# Nanobody variants against a Yersiniaceae acyl carrier protein

Target, acyl carrier protein from Yersiniaceae: MTIEHSHFCWLLDELTQIRSYAGQAQCIDRQSRLIIDLHLDSLEMLELVSSVEKYSQQPLEDRIWMEWYRVQDVLDYLVEASTVPEIVS

Starting nanobody, numbered sequentially: QWQLVESGGGLVQAGGSLRLSCTASGFTGRILGMGWYRQTAGNEREWVAFIYKRLGPRYADSVKGRFTISRDNAKNTVYLQMNSLKPEDTAVYYCATLELEDDYLKGYWGQGTPVTVSS

Here is the predicted structure of the unmutated complex.
Amino acid sequence: MTIEHSHFCWLLDELTQIRSYAGQAQCIDRQSRLIIDLHLDSLEMLELVSSVEKYSQQPLEDRIWMEWYRVQDVLDYLVEASTVPEIVS
Amino acid sequence: QWQLVESGGGLVQAGGSLRLSCTASGFTGRILGMGWYRQTAGNEREWVAFIYKRLGPRYADSVKGRFTISRDNAKNTVYLQMNSLKPEDTAVYYCATLELEDDYLKGYWGQGTPVTVSS
């Protein structure tokens, strides 16, 4: 199992829960646009931010999440947040 | 083929400054970040500073406030501005990239650039 796969599975479940029931199941992938494709509104975006902070156990700066456009952007953040420089060797 | 090209090392008096550069090219995966590690004879490499693509810079406690890492994304180049240098900073400094390939994280290392800080 890759590092990114575990985060992706968590994120898919979280996005599904935030959108609760949106009328139909959609395939969410890494390229899905958070607002345009998944239709997150302002409150749902803040809910996602809060969940990511809890999951990663670290504060999430506004400058970072305000740049999130696609699911892949959230995944890139999660991978970075879980990677410590000391283990690179 | 991938390359990491380091420059900027040398000899400097205590209290002085040096600026290291590292340019990455030829990497096919996603670069998660780049950073600097250093090694003295008989010891393991230690992390110095790292700049993530999204999270930004992080520093080892021993260099906070003295060293600044920055990145030029257009050139895939990172810089380490080392100020208020101490003899304890004497080491070979290695540039490293951390790349995410579909399966796993991989680290890649430069050949190193020596820095000597004399008292």
């Amino acid at each position: 199992m890759t590092i990114e796969h575990s985060h992706f599975c968590w994120l898919l479940d979280e996005l599904t829960q935030i959108r609760s029931y949106a009328g139909q199941a959609q395939c969410i992938d890494r390229q899905s646009r958070l607002i345009i494709d998944l239709h997150l509104d302002s409150l749902e975006m803040l809910e996602l931010v809060s969940s990511v902070e809890k999951y990663s156990q670290q504060p999430l700066e506004d400058r970072i999440w305000m740049e999130w456009y696609r699911v892949q952007d959230v995944l890139d953040y999660l991978v970075e947040a879980s990677t410590v420089p000391e283990i690179v060797s | 083929q991938w390359q990491l090209v380091e420059s900027g090392g040398g000899l400097v008096q205590a209290g002085g400054s040096l600026r290291l550069s590292c340019t990455a090219s030829g990497f096919t995966g996603r670069i998660l970040g780049m950073g600097w590690y250093r090694q003295t004879a008989g010891n393991e490499r230690e992390w110095v500073a790292f700049i993530y693509k999204r999270l930004g810079p992080r520093y080892a406690d021993s260099v906070k406030g003295r060293f600044t890492i920055s990145r030029d994304n257009a050139k895939n180049t990172v810089y380490l501005q080392m100020n208020s240098l101490k003899p304890e900073d004497t080491a070979v400094y290695y540039c490293a990239t951390l790349e995410l390939e579909d399966d796993y994280l991989k680290g890649y290392w430069g050949q190193g650039t020596p820095v000597t800080v004399s008292s």

All structures and changes in binding were computed predictions, not laboratory measurements.

## CDR3, CDR2 and the two ends of the target

The first variant changed nanobody aspartate 103 to glutamate, tyrosine 104 to phenylalanine and arginine 58 to histidine, which together reduced predicted affinity. Only Asp103 had made a steady contact, with target Thr2. The variant could not be placed reliably on the target, leaving the cause unresolved, and the starting design remained the baseline.

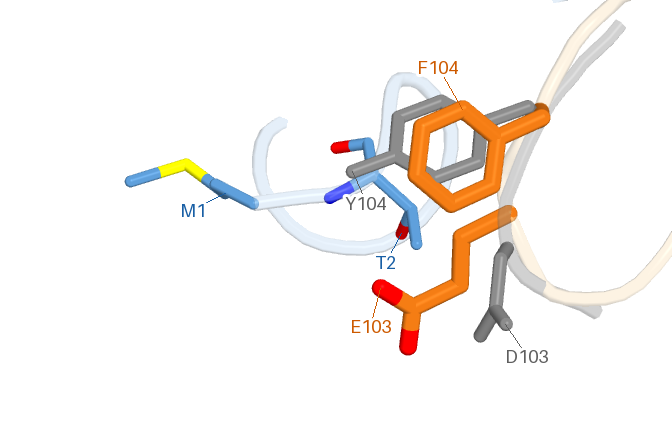
Aspartate 103 to glutamate and tyrosine 104 to phenylalanine, overlaid on the baseline pose near target Met1 and Thr2, with old side chains gray, new ones orange and target residues blue. In every panel, a dashed line is a polar contact in that particular model; the description keeps to bonds found in a majority of the models.

With glycine 107 changed to lysine in CDR3, the modelled grip neither tightened nor loosened. Glycine had only grazed target Val88, whereas lysine hydrogen-bonded to the backbone of target Ile87. Losses elsewhere, including a salt bridge from nanobody Arg54 to target Asp76, may have offset that bond. The mutation was not kept.

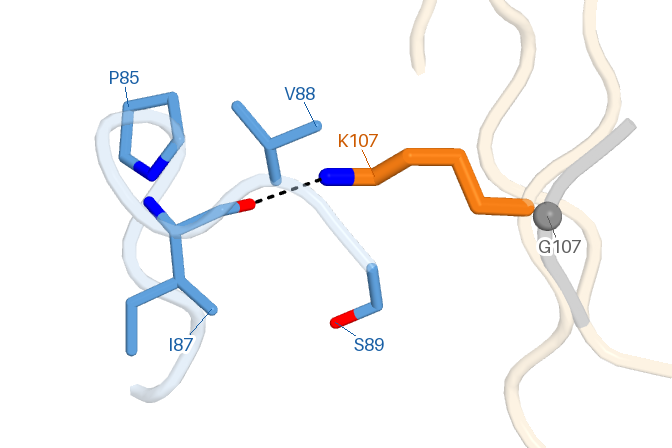
Glycine 107 to lysine, with target Pro85, Ile87, Val88 and Ser89.

Compared with the baseline, a variant changing tyrosine 52 to methionine in CDR2 was predicted to bind far worse. Tyrosine had rested against target Glu80 and hydrogen-bonded to the backbone of target Thr83. Methionine offers neither a rigid ring nor a hydroxyl, which may explain why no dependable binding mode emerged.

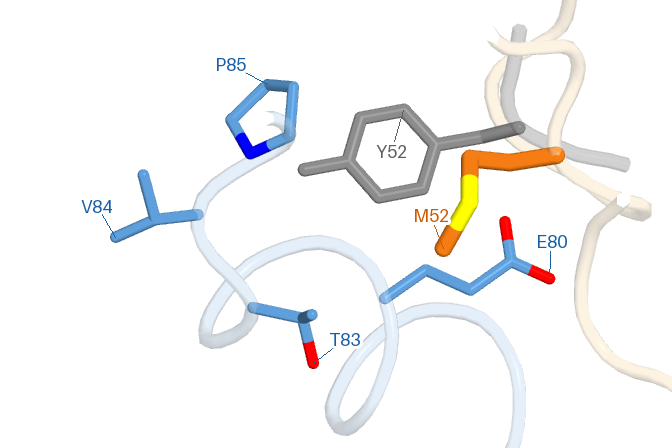
Tyrosine 52 to methionine, with target Glu80, Thr83, Val84 and Pro85.

The CDR3 mutation of leucine 105 to serine was about neutral for predicted affinity and was set aside. Packing against target Ile3 gave way to glancing contacts with target Thr83, Ile87 and Ser89. A new main-chain hydrogen bond between nanobody Asp102 and target Ile3 may have compensated.

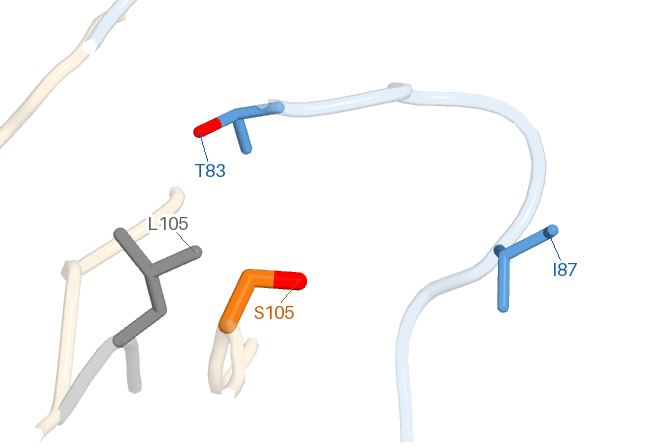
Leucine 105 to serine, with the earlier nanobody overlaid on the new pose beside target Thr83 and Ile87.

When aspartate 103 was changed to glycine, tyrosine 104 to aspartate and glycine 107 to lysine, the modelled grip tightened. Asp103 had simply leaned on target Thr2, but the Gly103 backbone hydrogen-bonded to that residue and to the main chain of target Ile3 and Glu4. Asp104, replacing a tyrosine without a steady partner, met target Thr2 and bonded to the Ile3 backbone, while Lys107 bonded to the backbone of target Ile87 and Val88.

Because Lys107 alone had been neutral, the gain probably involved the closer pairing of CDR3 with the target's N-terminus, although neither of the other mutations was isolated. This variant became the baseline.

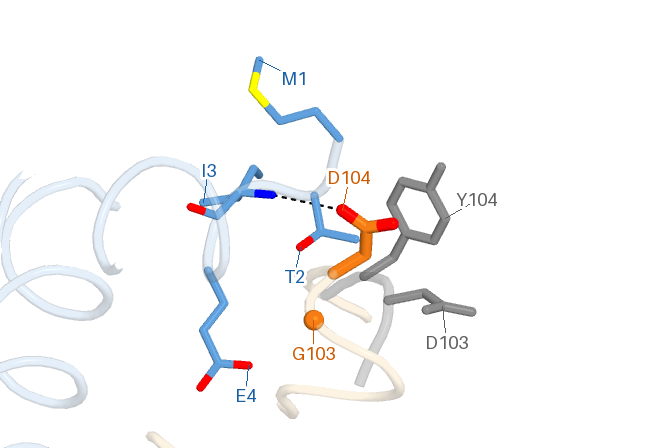
Aspartate 103 to glycine and tyrosine 104 to aspartate, with target Met1, Thr2, Ile3 and Glu4.

## The surface around target Glu80 and Pro85

Against the new baseline, the variant changing tyrosine 52 to alanine was expected to bind far worse. Tyrosine had covered target Glu80 and Thr83 and hydrogen-bonded to the latter. A methyl group presumably could not fill that space, and the complex had no well-defined arrangement.

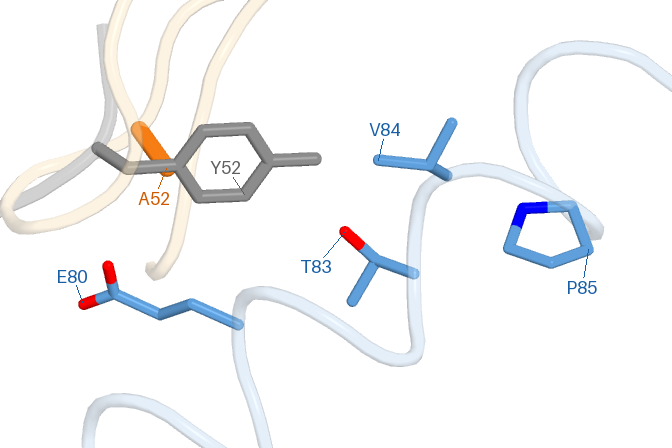
Tyrosine 52 to alanine, with target Glu80, Thr83, Val84 and Pro85.

The CDR1 mutation of leucine 32 to valine enhanced predicted affinity and was carried forward. Leucine had touched target Val79 and Glu80, while valine kept only Glu80. Nanobody Leu100 now reached target Val79, and nanobody Tyr52 regained its bond to the backbone of target Thr83. The shorter hydrophobic side chain may have let its neighbours settle against the target helix.

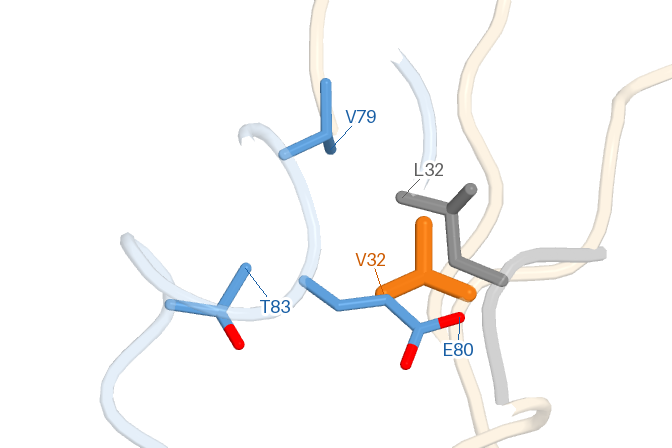
Leucine 32 to valine, with target Val79, Glu80 and Thr83.

Changing phenylalanine 50 to arginine in CDR2 loosened the modelled grip greatly. The phenyl ring had lain against target Pro85, a favorable pairing of nonpolar rings. Arginine instead hydrogen-bonded to the backbone of target Thr83, and nanobody Tyr37 and Arg45 both lost contact with target Val88. The polar bond was apparently a poor exchange for this packing.

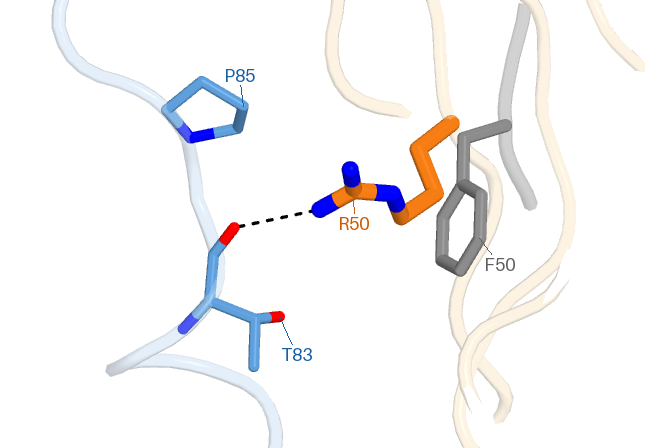
Phenylalanine 50 to arginine, with target Thr83 and Pro85.

Relative to the baseline, changing leucine 55 to tyrosine in CDR2 gave far worse predicted binding. Leucine had nestled against target Tyr77 and Glu80, with its backbone hydrogen-bonded to Glu80. No reliable complex was obtained, perhaps because the longer, rigid side chain did not fit against this helix.

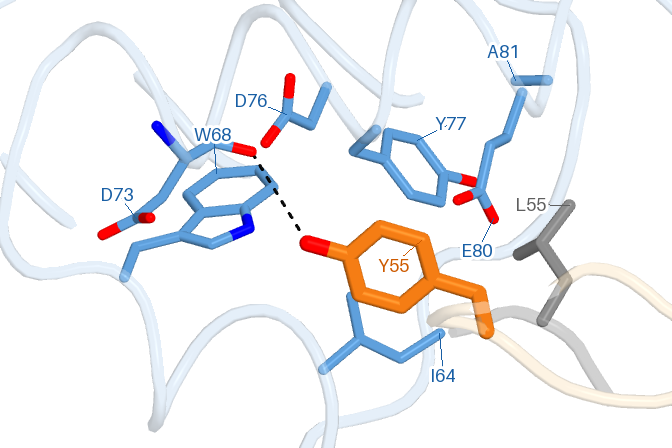
Leucine 55 to tyrosine, with target Ile64, Trp68, Asp73, Asp76, Tyr77, Glu80 and Ala81.

The mutation of phenylalanine 50 to tyrosine reduced predicted affinity. Although it added only a hydroxyl, the ring lost target Pro85 and found no other steady partner. Together with the arginine result, this suggested that the site preferred a wholly nonpolar side chain.

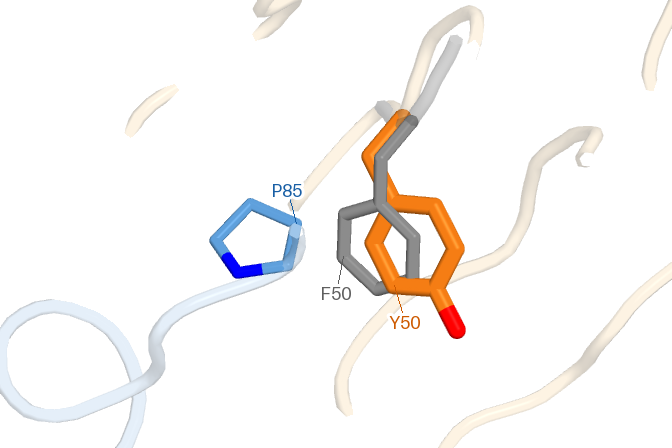
Phenylalanine 50 to tyrosine, with target Pro85.

With valine 32 changed to lysine, leucine 100 to tyrosine and aspartate 102 to asparagine, the computed grip loosened sharply. Val32 had contacted target Glu80, Leu100 had spanned target Glu4 and Val79, and Asp102 had only brushed target Thr2. Larger, more polar residues at 32 and 100 may have crowded the interface, but the variant's placement was too uncertain to tell.

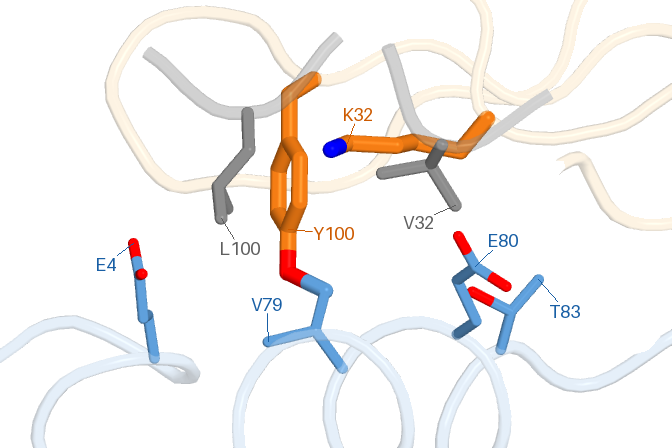
Leucine 100 to tyrosine and valine 32 to lysine, with target Glu4, Val79, Glu80 and Thr83.

Versus the baseline, the variant changing tyrosine 52 to leucine was predicted to bind worse. Leucine still met target Glu80 and also reached Ile87, but the hydrogen bonds to target Thr83 disappeared, and the framework contacts shifted along the target's C-terminal tail. The retained packing may explain why leucine cost less than methionine or alanine.

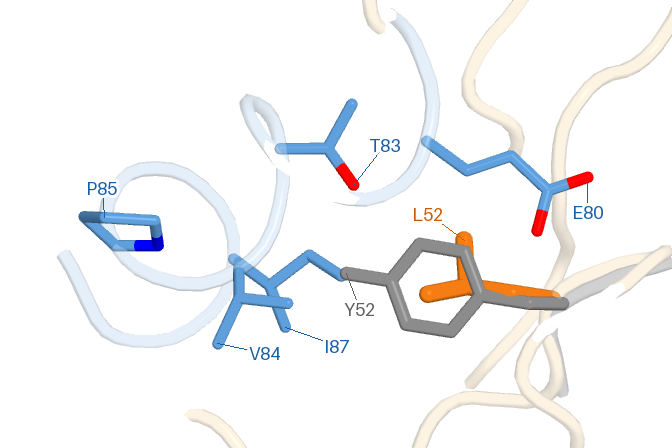
Tyrosine 52 to leucine, with target Glu80, Thr83, Val84, Pro85 and Ile87.

The combined mutations of phenylalanine 50 to arginine, leucine 55 to phenylalanine and leucine 100 to arginine greatly reduced predicted affinity. The original residues had supplied packing against target Pro85, Tyr77, Glu80, Glu4 and Val79, and the variant had no trustworthy binding geometry. Arg50 had been very damaging alone, so little could be concluded about the other two.

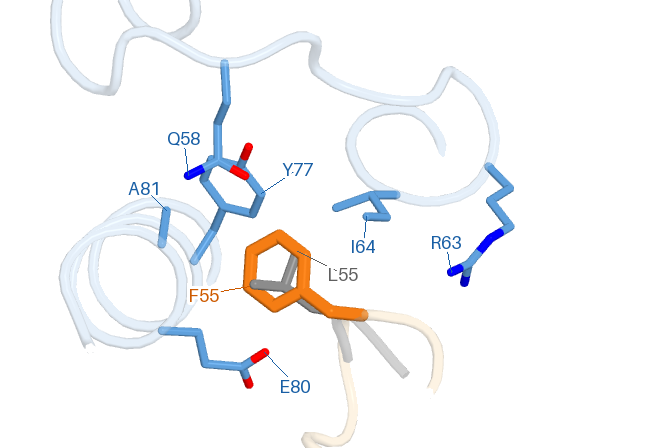
Leucine 55 to phenylalanine, overlaid on the baseline pose with target Gln58, Arg63, Ile64, Tyr77, Glu80 and Ala81.

## CDR3 along the target's tail and N-terminus

Changing lysine 53 to glutamate, leucine 98 to aspartate and lysine 107 to arginine loosened the modelled grip. In CDR2, Lys53 had scarcely met target Glu80, whereas Glu53 bonded to it through the backbone but brought two negative charges together. Asp98 kept leucine's contact with target Thr83, while Arg107 lost lysine's bonds to the backbone of target Ile87 and Val88. Both repulsion and a poorer hold on the tail could have contributed.

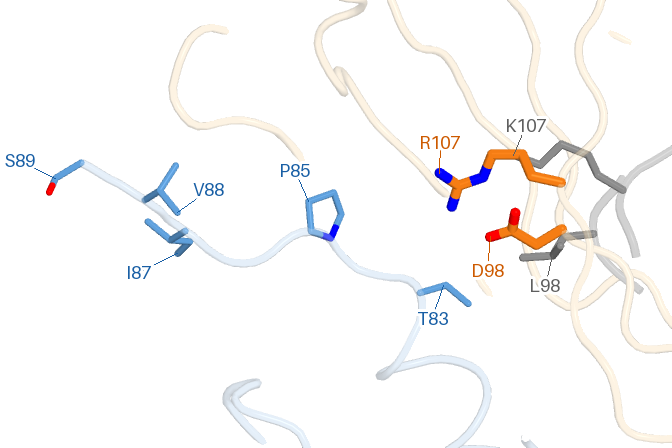
Lysine 107 to arginine and leucine 98 to aspartate, with target Thr83, Pro85, Ile87, Val88 and Ser89.

Compared with the baseline, a variant changing lysine 53 to glutamate, glycine 103 to glutamate and lysine 107 to methionine was expected to bind far worse. Glu53 again lay near the like charge of target Glu80, and Met107 made no lasting contact with the tail. Glu103 gained a salt bridge to target Arg30, but approached acidic target Glu4 and lost the main-chain bond to target Ile3. These effects could not be separated in this variant.

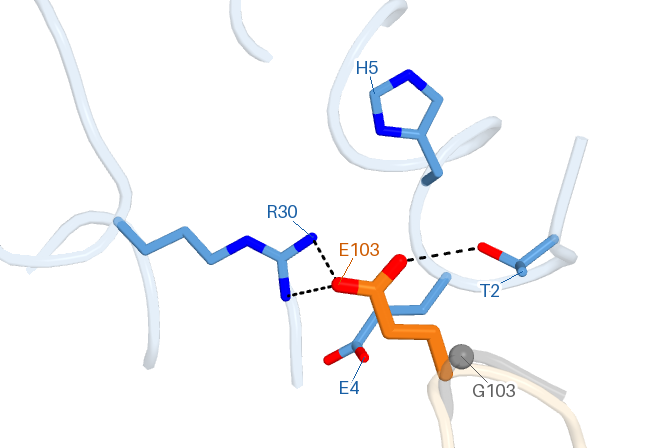
Glycine 103 to glutamate in the combined variant, with target Thr2, Glu4, His5 and Arg30.

The mutation of lysine 107 to phenylalanine strongly reduced predicted affinity. Hydrogen bonds to the backbone of target Ile87 and Val88 were replaced by packing against Val88, which nanobody Arg45 no longer touched. Since glycine had earlier matched lysine without such bonds, the bulky ring may have mattered as much as their loss.

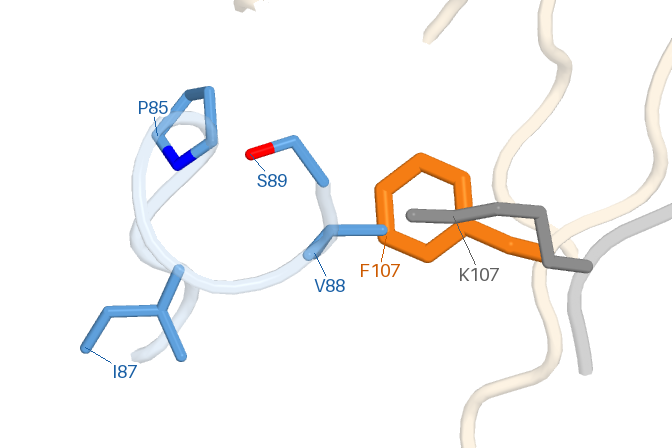
Lysine 107 to phenylalanine, with target Pro85, Ile87, Val88 and Ser89.

With leucine 98 changed to phenylalanine in CDR3, the computed grip tightened, and this variant became the baseline. Both side chains rested on target Thr83, but nanobody Val32 and Tyr52 now packed there too. The broader ring may have completed a snug cluster around the threonine, outweighing losses that included a hydrogen bond from Tyr52 and the salt bridge from nanobody Arg54 to target Asp73.

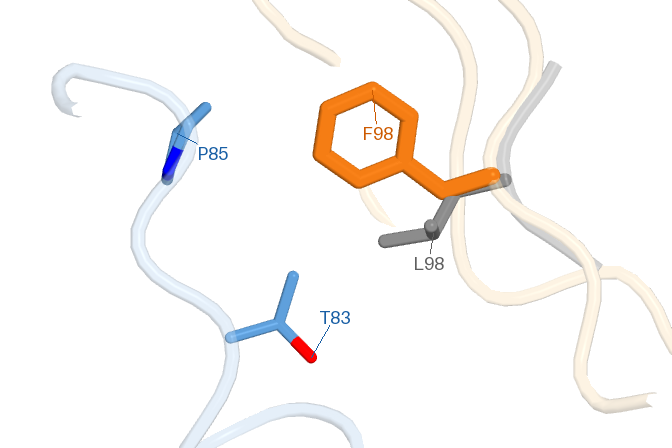
Leucine 98 to phenylalanine, with target Thr83 and Pro85.

Against that baseline, the variant changing only glycine 103 to glutamate was predicted to bind about equally well. The main-chain bonds to target Ile3 and Glu4 persisted, so they did not require glycine. A new salt bridge to target Arg30 may have been balanced by repulsion from target Glu4, and Gly103 was retained.

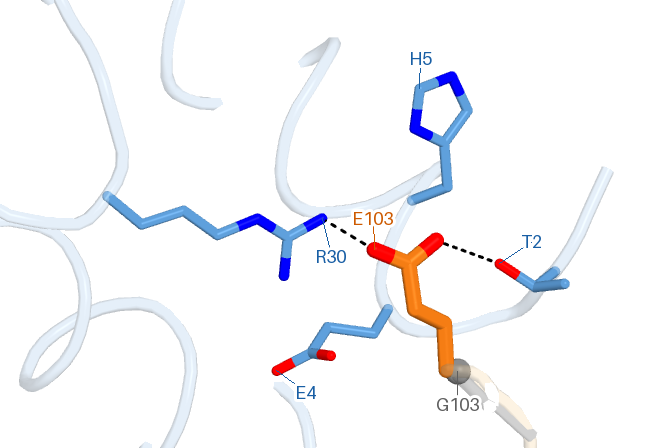
Glycine 103 to glutamate alone, with target Thr2, Glu4, His5 and Arg30.

## The whole interface

The best design carried leucine 32 to valine, leucine 98 to phenylalanine, aspartate 103 to glycine, tyrosine 104 to aspartate and glycine 107 to lysine. It was predicted to bind far better than the starting nanobody, and its interface was modelled with confidence.

Final sequence: QWQLVESGGGLVQAGGSLRLSCTASGFTGRIVGMGWYRQTAGNEREWVAFIYKRLGPRYADSVKGRFTISRDNAKNTVYLQMNSLKPEDTAVYYCATFELEDGDLKKYWGQGTPVTVSS

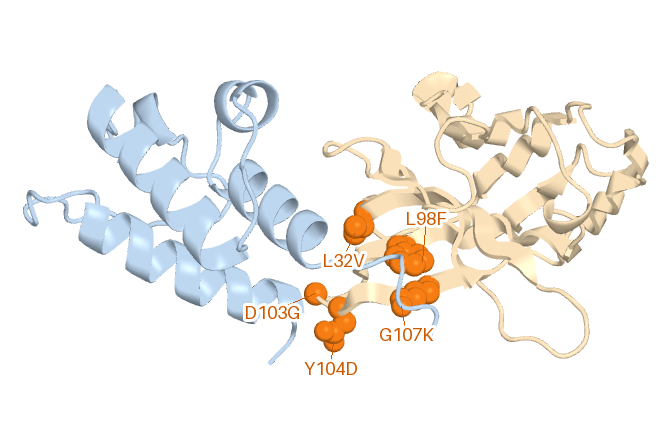
The final complex, with the target pale blue, the nanobody pale orange and side chains that differ from the start as orange spheres.

The predictions favored close packing along the target from Tyr77 to Pro85. On the nanobody, this meant a nonpolar ring at position 50, tyrosine's ring and hydroxyl at 52, leucine at 55, a compact valine at 32 and a broader phenylalanine at 98. Nanobody Arg30 and Arg54 supplied salt bridges to acidic target residues, and framework Tyr37, Arg45, Trp47 and Trp109 lined the tail, although none of these was varied.

At the target's N-terminus, the models favored main-chain pairing with CDR3, obtained with nanobody Asp104 beside either glycine or glutamate at 103, and with Leu100 packed nearby. Position 105 tolerated serine, and lysine at 107 suited the backbone of the tail without helping on its own. The predictions argued against added polarity at 50, the tested replacements for Tyr52, and large aromatic residues at 55 or 107. More tentatively, because the evidence came only from combined mutations, they also disfavored larger polar residues at 32 and 100 and an acidic residue at 53 beside target Glu80.